An antibody Fv against the GRAM domain of cyclic GMP-binding protein D

The starting design is an antibody Fv whose loops rest on strands and adjoining loops of the GRAM domain of cyclic GMP-binding protein D from Dictyostelium discoideum. All structures and binding effects here come from computation, not experiment.

Target: SSFRTKFGLSQDEVIIKRYQCKHNNMNGTLYITKHNLCFEGKFLGINKNKTIPFDRTDKILTVDKNI

Starting design, numbered sequentially along each chain: VH: EVQLVQSGAEVKKPGSSVKVSCKASGGIFRLYTVSWVRQAPGQGLEWMGGISPIFDATNYAQKFQGRVTITADESTSTAYMELSSLRSEDTAVYYCARGPVFFVDYIIWGQGTLVTVSS VL: NFMLTQPHSVSESPGKTVTISCTRSSGSIDSNELYWYQQRPGSAPTTVIYRGSERPSGVPDRFSGSIDSSSNSASLTISGLKTEDEADYYCQSYGDEKQPLVFGGGTKLTVL

Structure prediction before any mutation:
Amino acid sequence: SSFRTKFGLSQDEVIIKRYQCKHNNMNGTLYITKHNLCFEGKFLGINKNKTIPFDRTDKILTVDKNI
Amino acid sequence: EVQLVQSGAEVKKPGSSVKVSCKASGGIFRLYTVSWVRQAPGQGLEWMGGISPIFDATNYAQKFQGRVTITADESTSTAYMELSSLRSEDTAVYYCARGPVFFVDYIIWGQGTLVTVSS
Amino acid sequence: NFMLTQPHSVSESPGKTVTISCTRSSGSIDSNELYWYQQRPGSAPTTVIYRGSERPSGVPDRFSGSIDSSSNSASLTISGLKTEDEADYYCQSYGDEKQPLVFGGGTKLTVL
């Protein structure tokens, strides 16, 4: 789909959770997938898209819970 | 434990430059924004600029535009702030402060670096 | 652009409770973007409240934060005051791209 293509994800990736983010100078949508943290929106008024693979560490999952 | 350790105090002459370092321990460096905040004697906190490596973004307060350069070296987990054309009113304690980009969590401050500008 | 206004100073006796206010001049105050810092004399600031009411590990529960939407303000409340709480306290929020970190002017707390 366009979501997977946009963030460079494998065909098996599905969205587990979405957050609307208006914090830390971000305005956009943060997606949690099984293996990735994906952001689309604006940072400091500039359009940004980023995909960040989760480490296998619980630190990434703990970070997600603080959103 | 997450810590920010800054370089030592400096005494500078007017017209020169200073470069202050801020080494971070803990966390994945590029997932944080490092801000630089200064405090003149007896004064409040003044934001100077910041860097967010994950977004390749650097921004500066208008007051310092053209005199401040903020950089980061991910391989050493170190951010830098360089202030040029120093004046006596730049005498202040310079702090780095680090907060996460993608989640809301508390900000951690470095210990501060005193920069004294005098003839 | 907005300002965060704090009283210049507050004082109270040991064991009592003090509240420090932080009023936002325009736009709605948002707990997810509201922080409190303590700065003891000669020391760096440290975070005592984030996300309006959350405490970092190691911050005693006698420190609490709250938001009052009707007055567009945040409050830092310190109960059971100790002499070690004597410090400057700053609130901070996030602004626009021209000033991402907006600090209040600071409040000197005296414990007498």
């Amino acid at each position: 789909s366009s979501f997977r293509t946009k963030f460079g994800l494998s065909q098996d990736e599905v969205i587990i959770k979405r957050y609307q983010c208006k914090h830390n100078n971000m305005n956009g949508t943060l997606y949690i997938t099984k293996h990735n943290l994906c952001f689309e929106g604006k940072f400091l008024g500039i359009n940004k898209n980023k995909t960040i693979p989760f480490d296998r560490t619980d630190k990434i999952l703990t970070v997600d819970k603080n959103i | 434990e997450v810590q920010l350790v800054q370089s030592g105090a400096e005494v500078k002459k007017p017209g020169s430059s200073v470069k202050v370092s801020c080494k971070a321990s803990g966390g994945i460096f590029r997932l944080y924004t490092v801000s630089w905040v200064r405090q003149a004697p007896g004064q409040g906190l003044e934001w100077m600029g910041g860097i967010s490596p994950i977004f390749d973004a650097t921004n500066y307060a208008q007051k310092f535009q053209g005199r401040v350069t903020i950089t980061a070296d991910e391989s050493t987990s170190t951010a830098y702030m360089e202030l040029s054309s120093l004046r006596s009113e730049d005498t202040a304690v310079y702090y780095c402060a680090r907060g996460p980009v993608f989640f809301v969590d508390y900000i951690i401050w470095g210990q501060g670096t005193l920069v004294t500008v005098s003839s | 652009n907005f300002m965060l206004t704090q009283p210049h100073s507050v004082s109270e006796s040991p064991g009592k409770t003090v509240t420090i206010s932080c009023t936002r001049s325009s736009g709605s105050i948002d707990s997810n973007e509201l922080y409190w810092y303590q700065q003891r004399p000669g020391s760096a600031p440290t975070t005592v409240i984030y996300r309006g009411s959350e405490r970092p590990s190691g911050v005693p529960d006698r420190f609490s934060g709250s938001i009052d939407s009707s007055s567009n303000s945040a409050s830092l409340t310190i109960s059971g005051l100790k002499t070690e709480d004597e410090a400057d306290y700053y609130c901070q929020s996030y602004g626009d791209e021209k000033q991402p970190l907006v600090f209040g002017g600071g409040t000197k707390l005296t414990v007498l």

Heavy Phe55 and Phe102 cover a hydrophobic patch formed by target Met26, Leu37, Phe39, Phe43 and Ile52. The third heavy loop makes backbone hydrogen bonds to target His23 and Asn24, while the third light loop meets target Asn24, Asn25 and Leu44.

The first step puts valine in place of heavy Ser52, which lies against target Phe43, and aspartate in place of light Pro100, which touches target Leu44. Predicted binding is far weaker, and both are dropped. No reliable pose emerges, so crowding or a charge beside leucine can only be suspected.

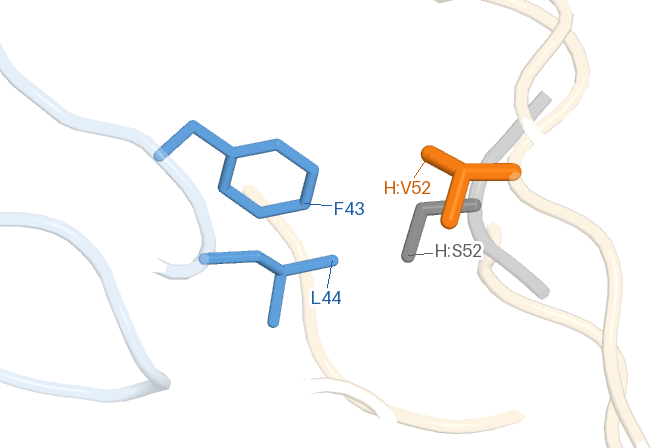
Valine (orange) in place of heavy Ser52 (gray), with target Phe43 and Leu44 (blue). In every panel, a dashed line is a polar contact in that particular model; a bond that most other predictions lack is treated as absent in the text.

Next comes isoleucine in place of heavy Phe102, which contacts target Met26, Leu37, Phe39 and Ile52. The design ranks about the same and is not kept. Isoleucine preserves the backbone bond to target His23 and meets Leu30 and Leu37, suggesting that an aromatic ring is dispensable here.

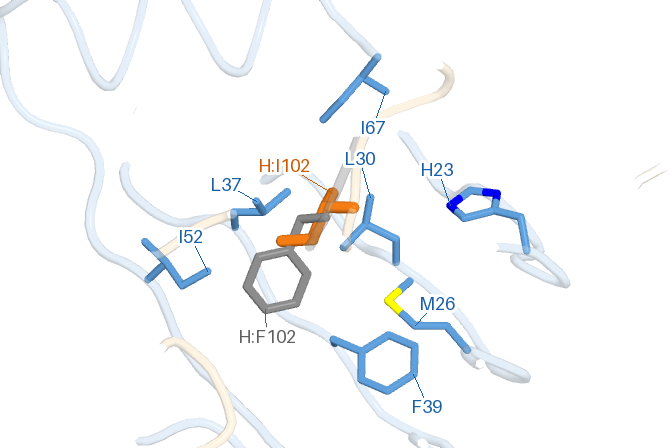
Isoleucine in place of heavy Phe102, with target His23, Met26, Leu30, Leu37 and Phe39.

The third step tries arginine in place of heavy Val104, a neighbour of target His23. This is predicted to bind better and becomes the best design so far. Arginine still rests on the histidine, adds a hydrogen bond to it and pairs its backbone with that of target Asn66, which may explain the gain.

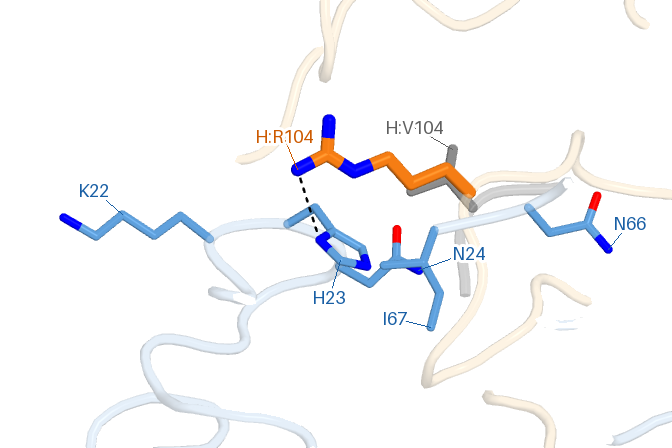
Arginine in place of heavy Val104, with target His23 and Asn66.

Valine then goes in place of light Glu97, which leans on target Leu44. Predicted binding is essentially unchanged, and glutamate stays. Valine touches the same leucine, so a more hydrophobic side chain apparently adds little.

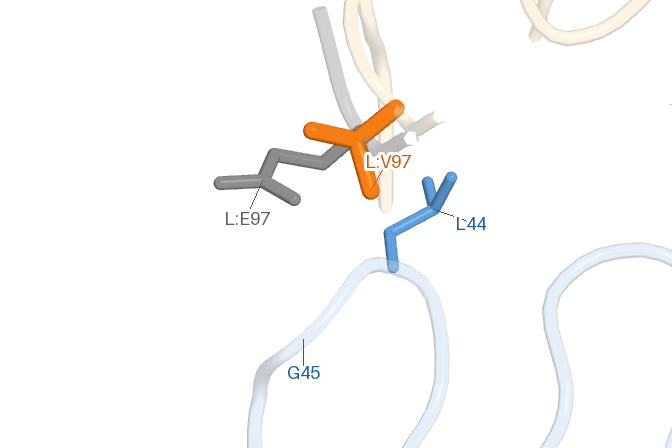
Valine in place of light Glu97, with target Leu44 and Gly45.

The fifth step puts valine in place of both heavy Ala57, beside target Phe43, and heavy Arg104, bonded to target His23 and Asn66. The pair is slightly superior by the score and is carried forward. Heavy Val57 meets target Phe43, while the restored heavy Val104 touches both of arginine's partners without the hydrogen bonds. Fuller packing on the phenylalanine, or new bonds from heavy Ile28 and Tyr32 to target Asp58, may offset that loss, but neither mutation can be credited alone.

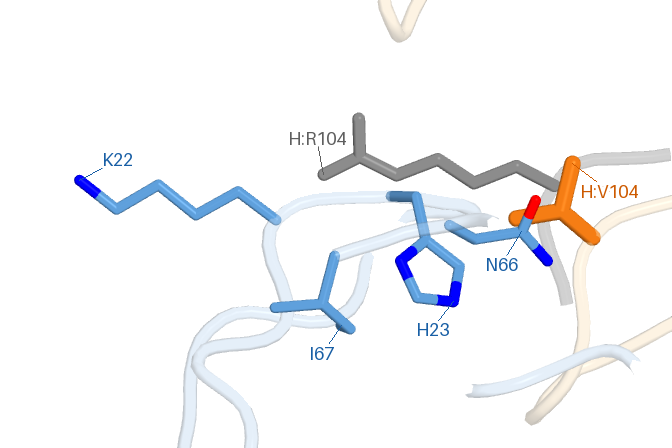
Valine in place of heavy Arg104, with target His23 and Asn66.

Isoleucine is tried in place of heavy Thr33, which only grazes target Phe43. The ranking hardly moves, and threonine remains. Isoleucine reaches target Asn24 and Phe43, but the bonds to target Asp58 disappear, perhaps cancelling the benefit.

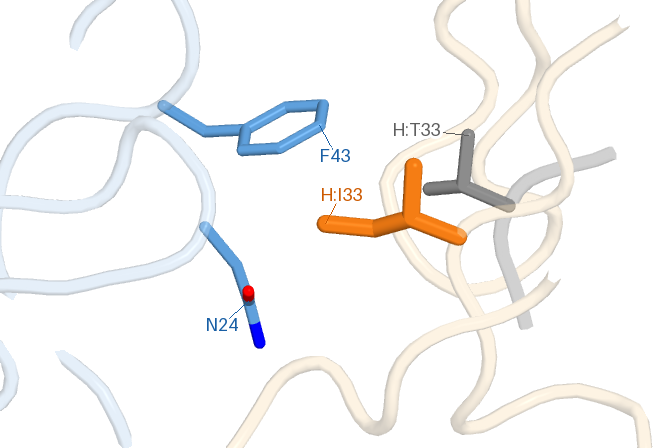
Isoleucine in place of heavy Thr33, with target Asn24 and Phe43.

The seventh step puts phenylalanine in place of heavy Leu31, now against target Thr57, and serine in place of heavy Val101, which touches target Met26 and bonds through its backbone to Asn24. The result is predicted to bind far worse and is discarded. Its pose is too uncertain to show whether added bulk or lost hydrophobic contact is responsible.

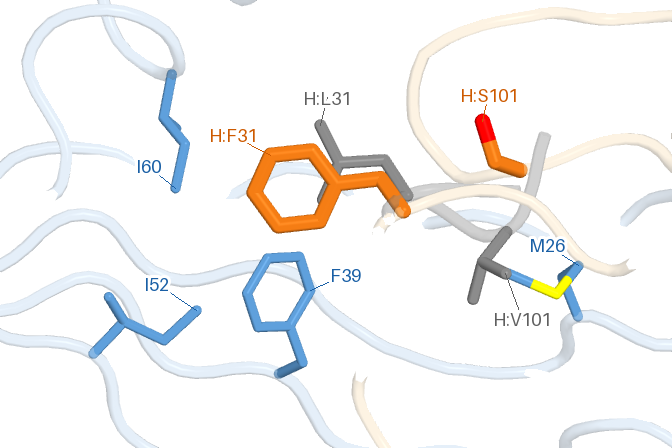
Phenylalanine and serine in place of heavy Leu31 and Val101, with target Met26, Phe39, Ile52 and Ile60 and the old binder overlaid on the new pose.

In the light chain, threonine goes in place of Arg51, which brushes target His23 and Asn66, and asparagine in place of Tyr94, which lies on target Asn24 and Asn25. This ranks far worse, and neither is retained. Light Asn94 hydrogen-bonds to the backbone of target Lys22, Asn25 and Met26, but the Fv shifts and heavy Ile28 leaves target Arg56, Thr57 and Asp58. The new bonds seemingly fail to repay the disruption.

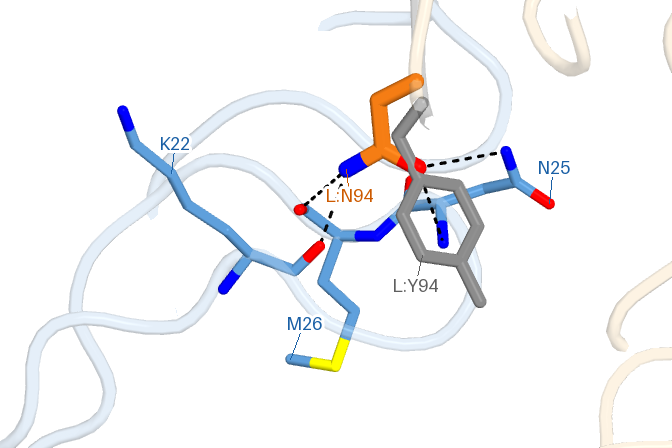
Asparagine in place of light Tyr94, with target Lys22, Asn25 and Met26 and the old binder overlaid on the new pose.

The ninth step puts tyrosine in place of light Asn32 and asparagine in place of light Asp96, neither of which has a lasting target contact. Predicted binding stays level, and the pair is set aside. Tyrosine merely skims target Lys22 and the new asparagine finds no partner, which probably explains the indifference.

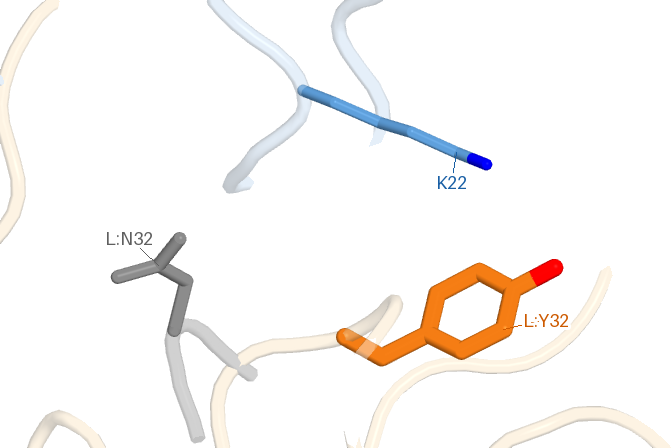
Tyrosine in place of light Asn32, with target Lys22 and the old binder overlaid on the new pose.

Asparagine follows in place of heavy Tyr32, hydrogen-bonded to target Asp58, with methionine in place of light Glu97, beside target Leu44. The variant is slightly inferior by the score and is dropped. Methionine keeps the leucine contact, but asparagine has no steady partner, so a looser hold around target Asp58 is a plausible cost.

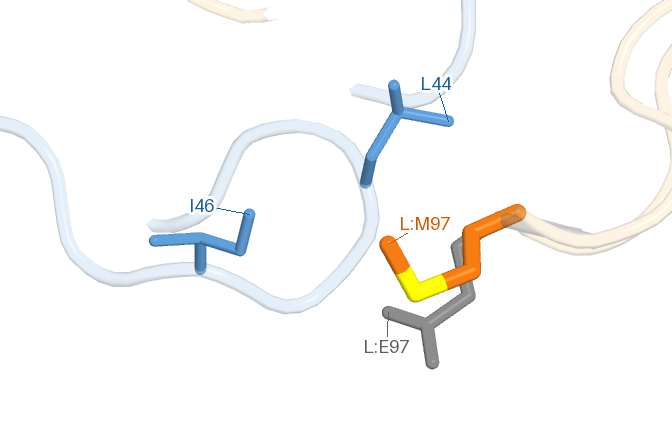
Methionine in place of light Glu97, with target Leu44 and Ile46.

The eleventh step puts isoleucine in place of both heavy Thr33 and Thr58, asparagine in place of light Asp96 and glycine in place of light Glu97. Heavy Thr33 grazes target Phe43, light Glu97 touches target Leu44, and the others lack steady contacts. Predicted binding is weaker, and the set is not adopted. In a shifted pose, heavy Ile33 meets target Asn24 and Phe43, while glycine scarcely reaches target Leu44. Heavy Ile28 also loses its contacts around target Asp58, which may contribute.

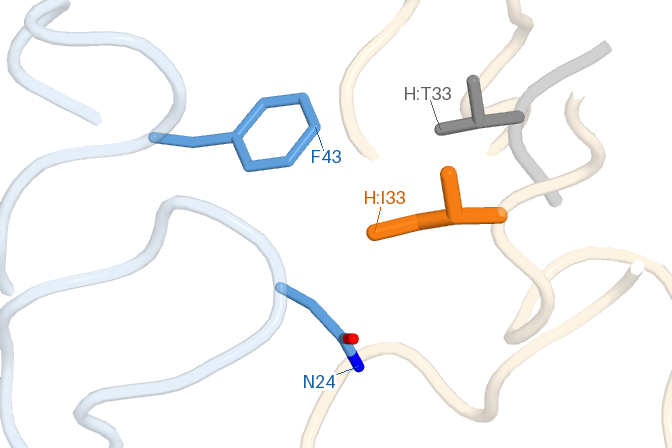
Isoleucine in place of heavy Thr33, with target Asn24 and Phe43.

The twelfth step combines isoleucine in place of heavy Thr33, asparagine in place of light Asp96 and glycine in place of light Glu97 with glutamate in place of heavy Gly99. The first three start from the same contacts as before, and the heavy glycine has no steady partner. This design is predicted to bind far better and becomes the best design so far.

The Fv resettles, with heavy Ile33 against target Asn25, Phe43 and Leu44 and heavy Glu99 hydrogen-bonded to target Asn25. Light Gly97 bonds backbone to backbone with target Gly45, and light Asn96 brushes target Lys42 and Gly45. Comparison with the previous step suggests that filling heavy position 99, keeping heavy Thr58, or both lets the shared mutations fit differently.

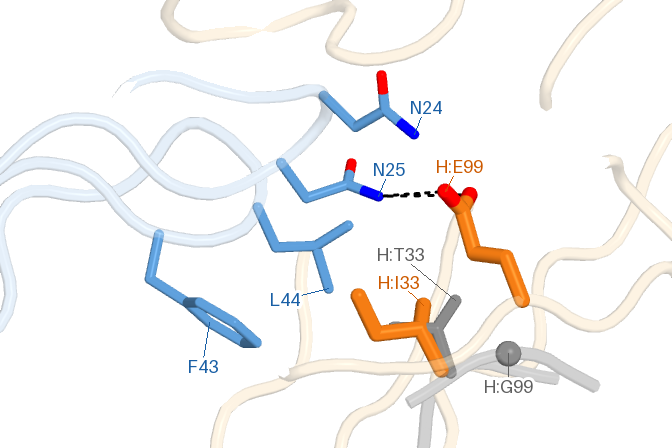
Isoleucine and glutamate in place of heavy Thr33 and Gly99, with target Asn24, Asn25, Phe43 and Leu44.

Next, phenylalanine goes in place of heavy Ile33, on target Asn25, Phe43 and Leu44, and methionine in place of heavy Asn59, which bonds to the backbone of target Leu44 and touches Ile46. Histidine goes in place of both light Glu33, near target His23 and Asn24, and light Tyr94, on target Asn24 and Asn25. The combination ranks far worse and is rejected. Light His33 gains bonds to the target backbone, but heavy Met59 loses one, and heavy Phe33 and light His94 both give up target Asn25. These losses may dominate, though the mutations cannot be separated.

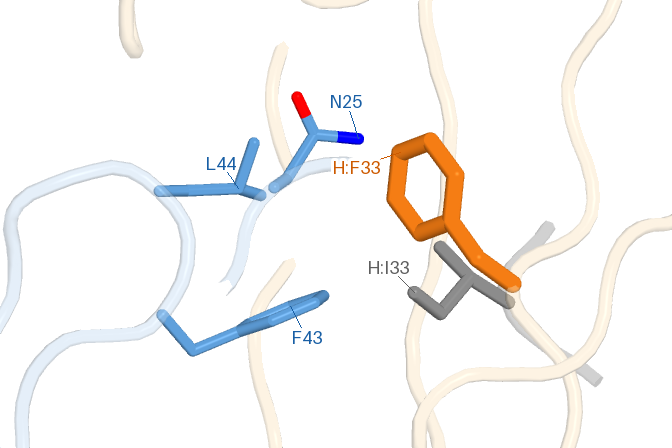
Phenylalanine in place of heavy Ile33, with target Asn25, Phe43 and Leu44.

The fourteenth step puts isoleucine in place of heavy Glu99, bonded to target Asn25. The light chain takes phenylalanine in place of Tyr94, on target Asn24 and Asn25; aspartate in place of Asn96, near target Lys42; and alanine in place of Pro100, on target Leu44. Predicted binding is about equal, and none is kept. Heavy Ile99 touches target Asn24, and light Phe94 retains both asparagine contacts. Light Asp96 forms a salt bridge with target Lys42, and the light Ala100 backbone bonds to target Asn25. Glutamate's hydrogen bond thus appears replaceable, at least in this company.

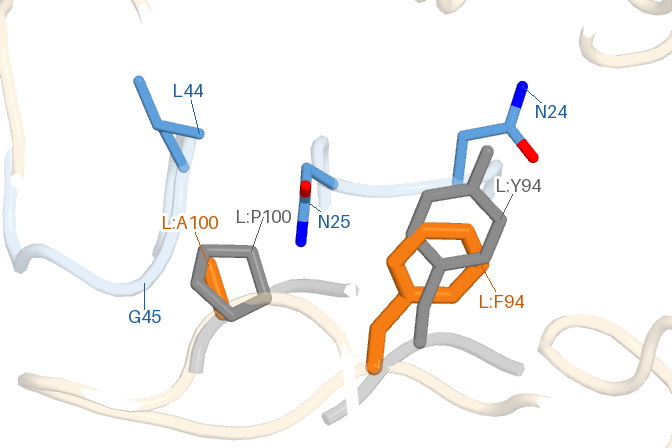
Phenylalanine and alanine in place of light Tyr94 and Pro100, with target Asn24, Asn25 and Leu44.

Arginine then goes in place of heavy Ile28, against target Asp58, and threonine in place of light Pro100, against target Leu44. The pair ranks worse and is dropped. Arginine forms salt bridges with target Asp55 and Asp58, but the pose moves, threonine hardly reaches target Leu44, and heavy Arg30 loses target Arg56. The charge pairs probably do not make up for those losses.

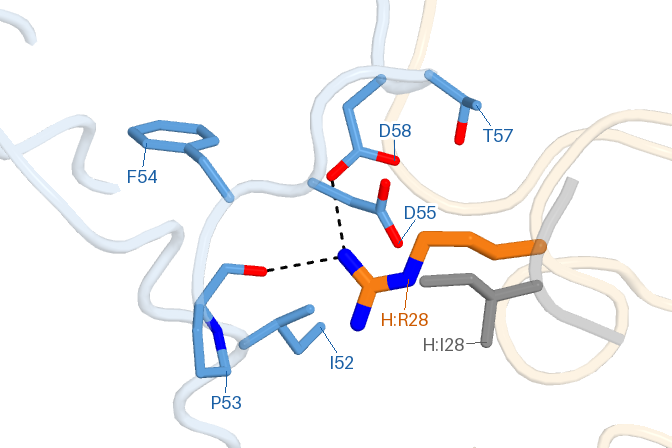
Arginine in place of heavy Ile28, with target Pro53, Asp55 and Asp58 and the old binder overlaid on the new pose.

The best design overall comes from the twelfth step. It differs from the start by heavy Ile33, Val57 and Glu99 and light Asn96 and Gly97, ranks far better, and has a confidently modelled interface.

Final design: VH: EVQLVQSGAEVKKPGSSVKVSCKASGGIFRLYIVSWVRQAPGQGLEWMGGISPIFDVTNYAQKFQGRVTITADESTSTAYMELSSLRSEDTAVYYCAREPVFFVDYIIWGQGTLVTVSS VL: NFMLTQPHSVSESPGKTVTISCTRSSGSIDSNELYWYQQRPGSAPTTVIYRGSERPSGVPDRFSGSIDSSSNSASLTISGLKTEDEADYYCQSYGNGKQPLVFGGGTKLTVL

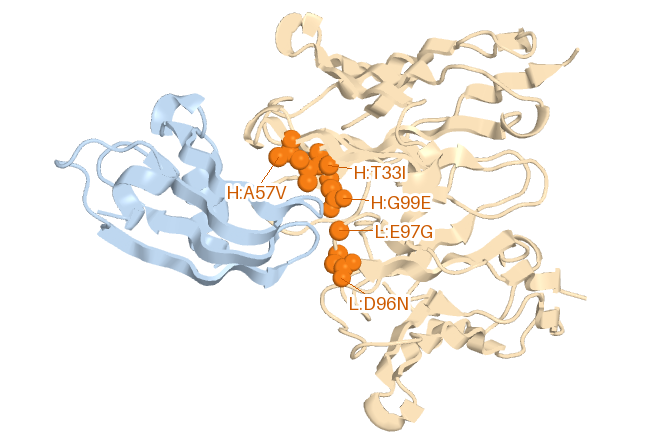
The final complex, with the target pale blue, the binder pale orange and side chains that differ from the start as orange spheres.

The predictions favor a binder that covers the target's hydrophobic strands. Heavy Phe55 and a large nonpolar residue at heavy 102 serve the patch around target Met26, Leu37 and Phe39, while branched aliphatic residues at heavy 33 and 57 meet target Phe43 and Leu44. At the polar edge, they favor a combination: tyrosine or phenylalanine at light 94 over target Asn24 and Asn25, a hydrogen-bond partner for Asn25, and bonds from heavy Asn59 and light Gly97 to the target backbone at Leu44 and Gly45.

They disfavor designs with aspartate or threonine at light 100, smaller polar residues at light 94, or phenylalanine at heavy 31 or 33, although each warning rests on combined mutations. Extra hydrogen bonds and salt bridges do not reliably strengthen predicted binding when established contacts are lost in exchange.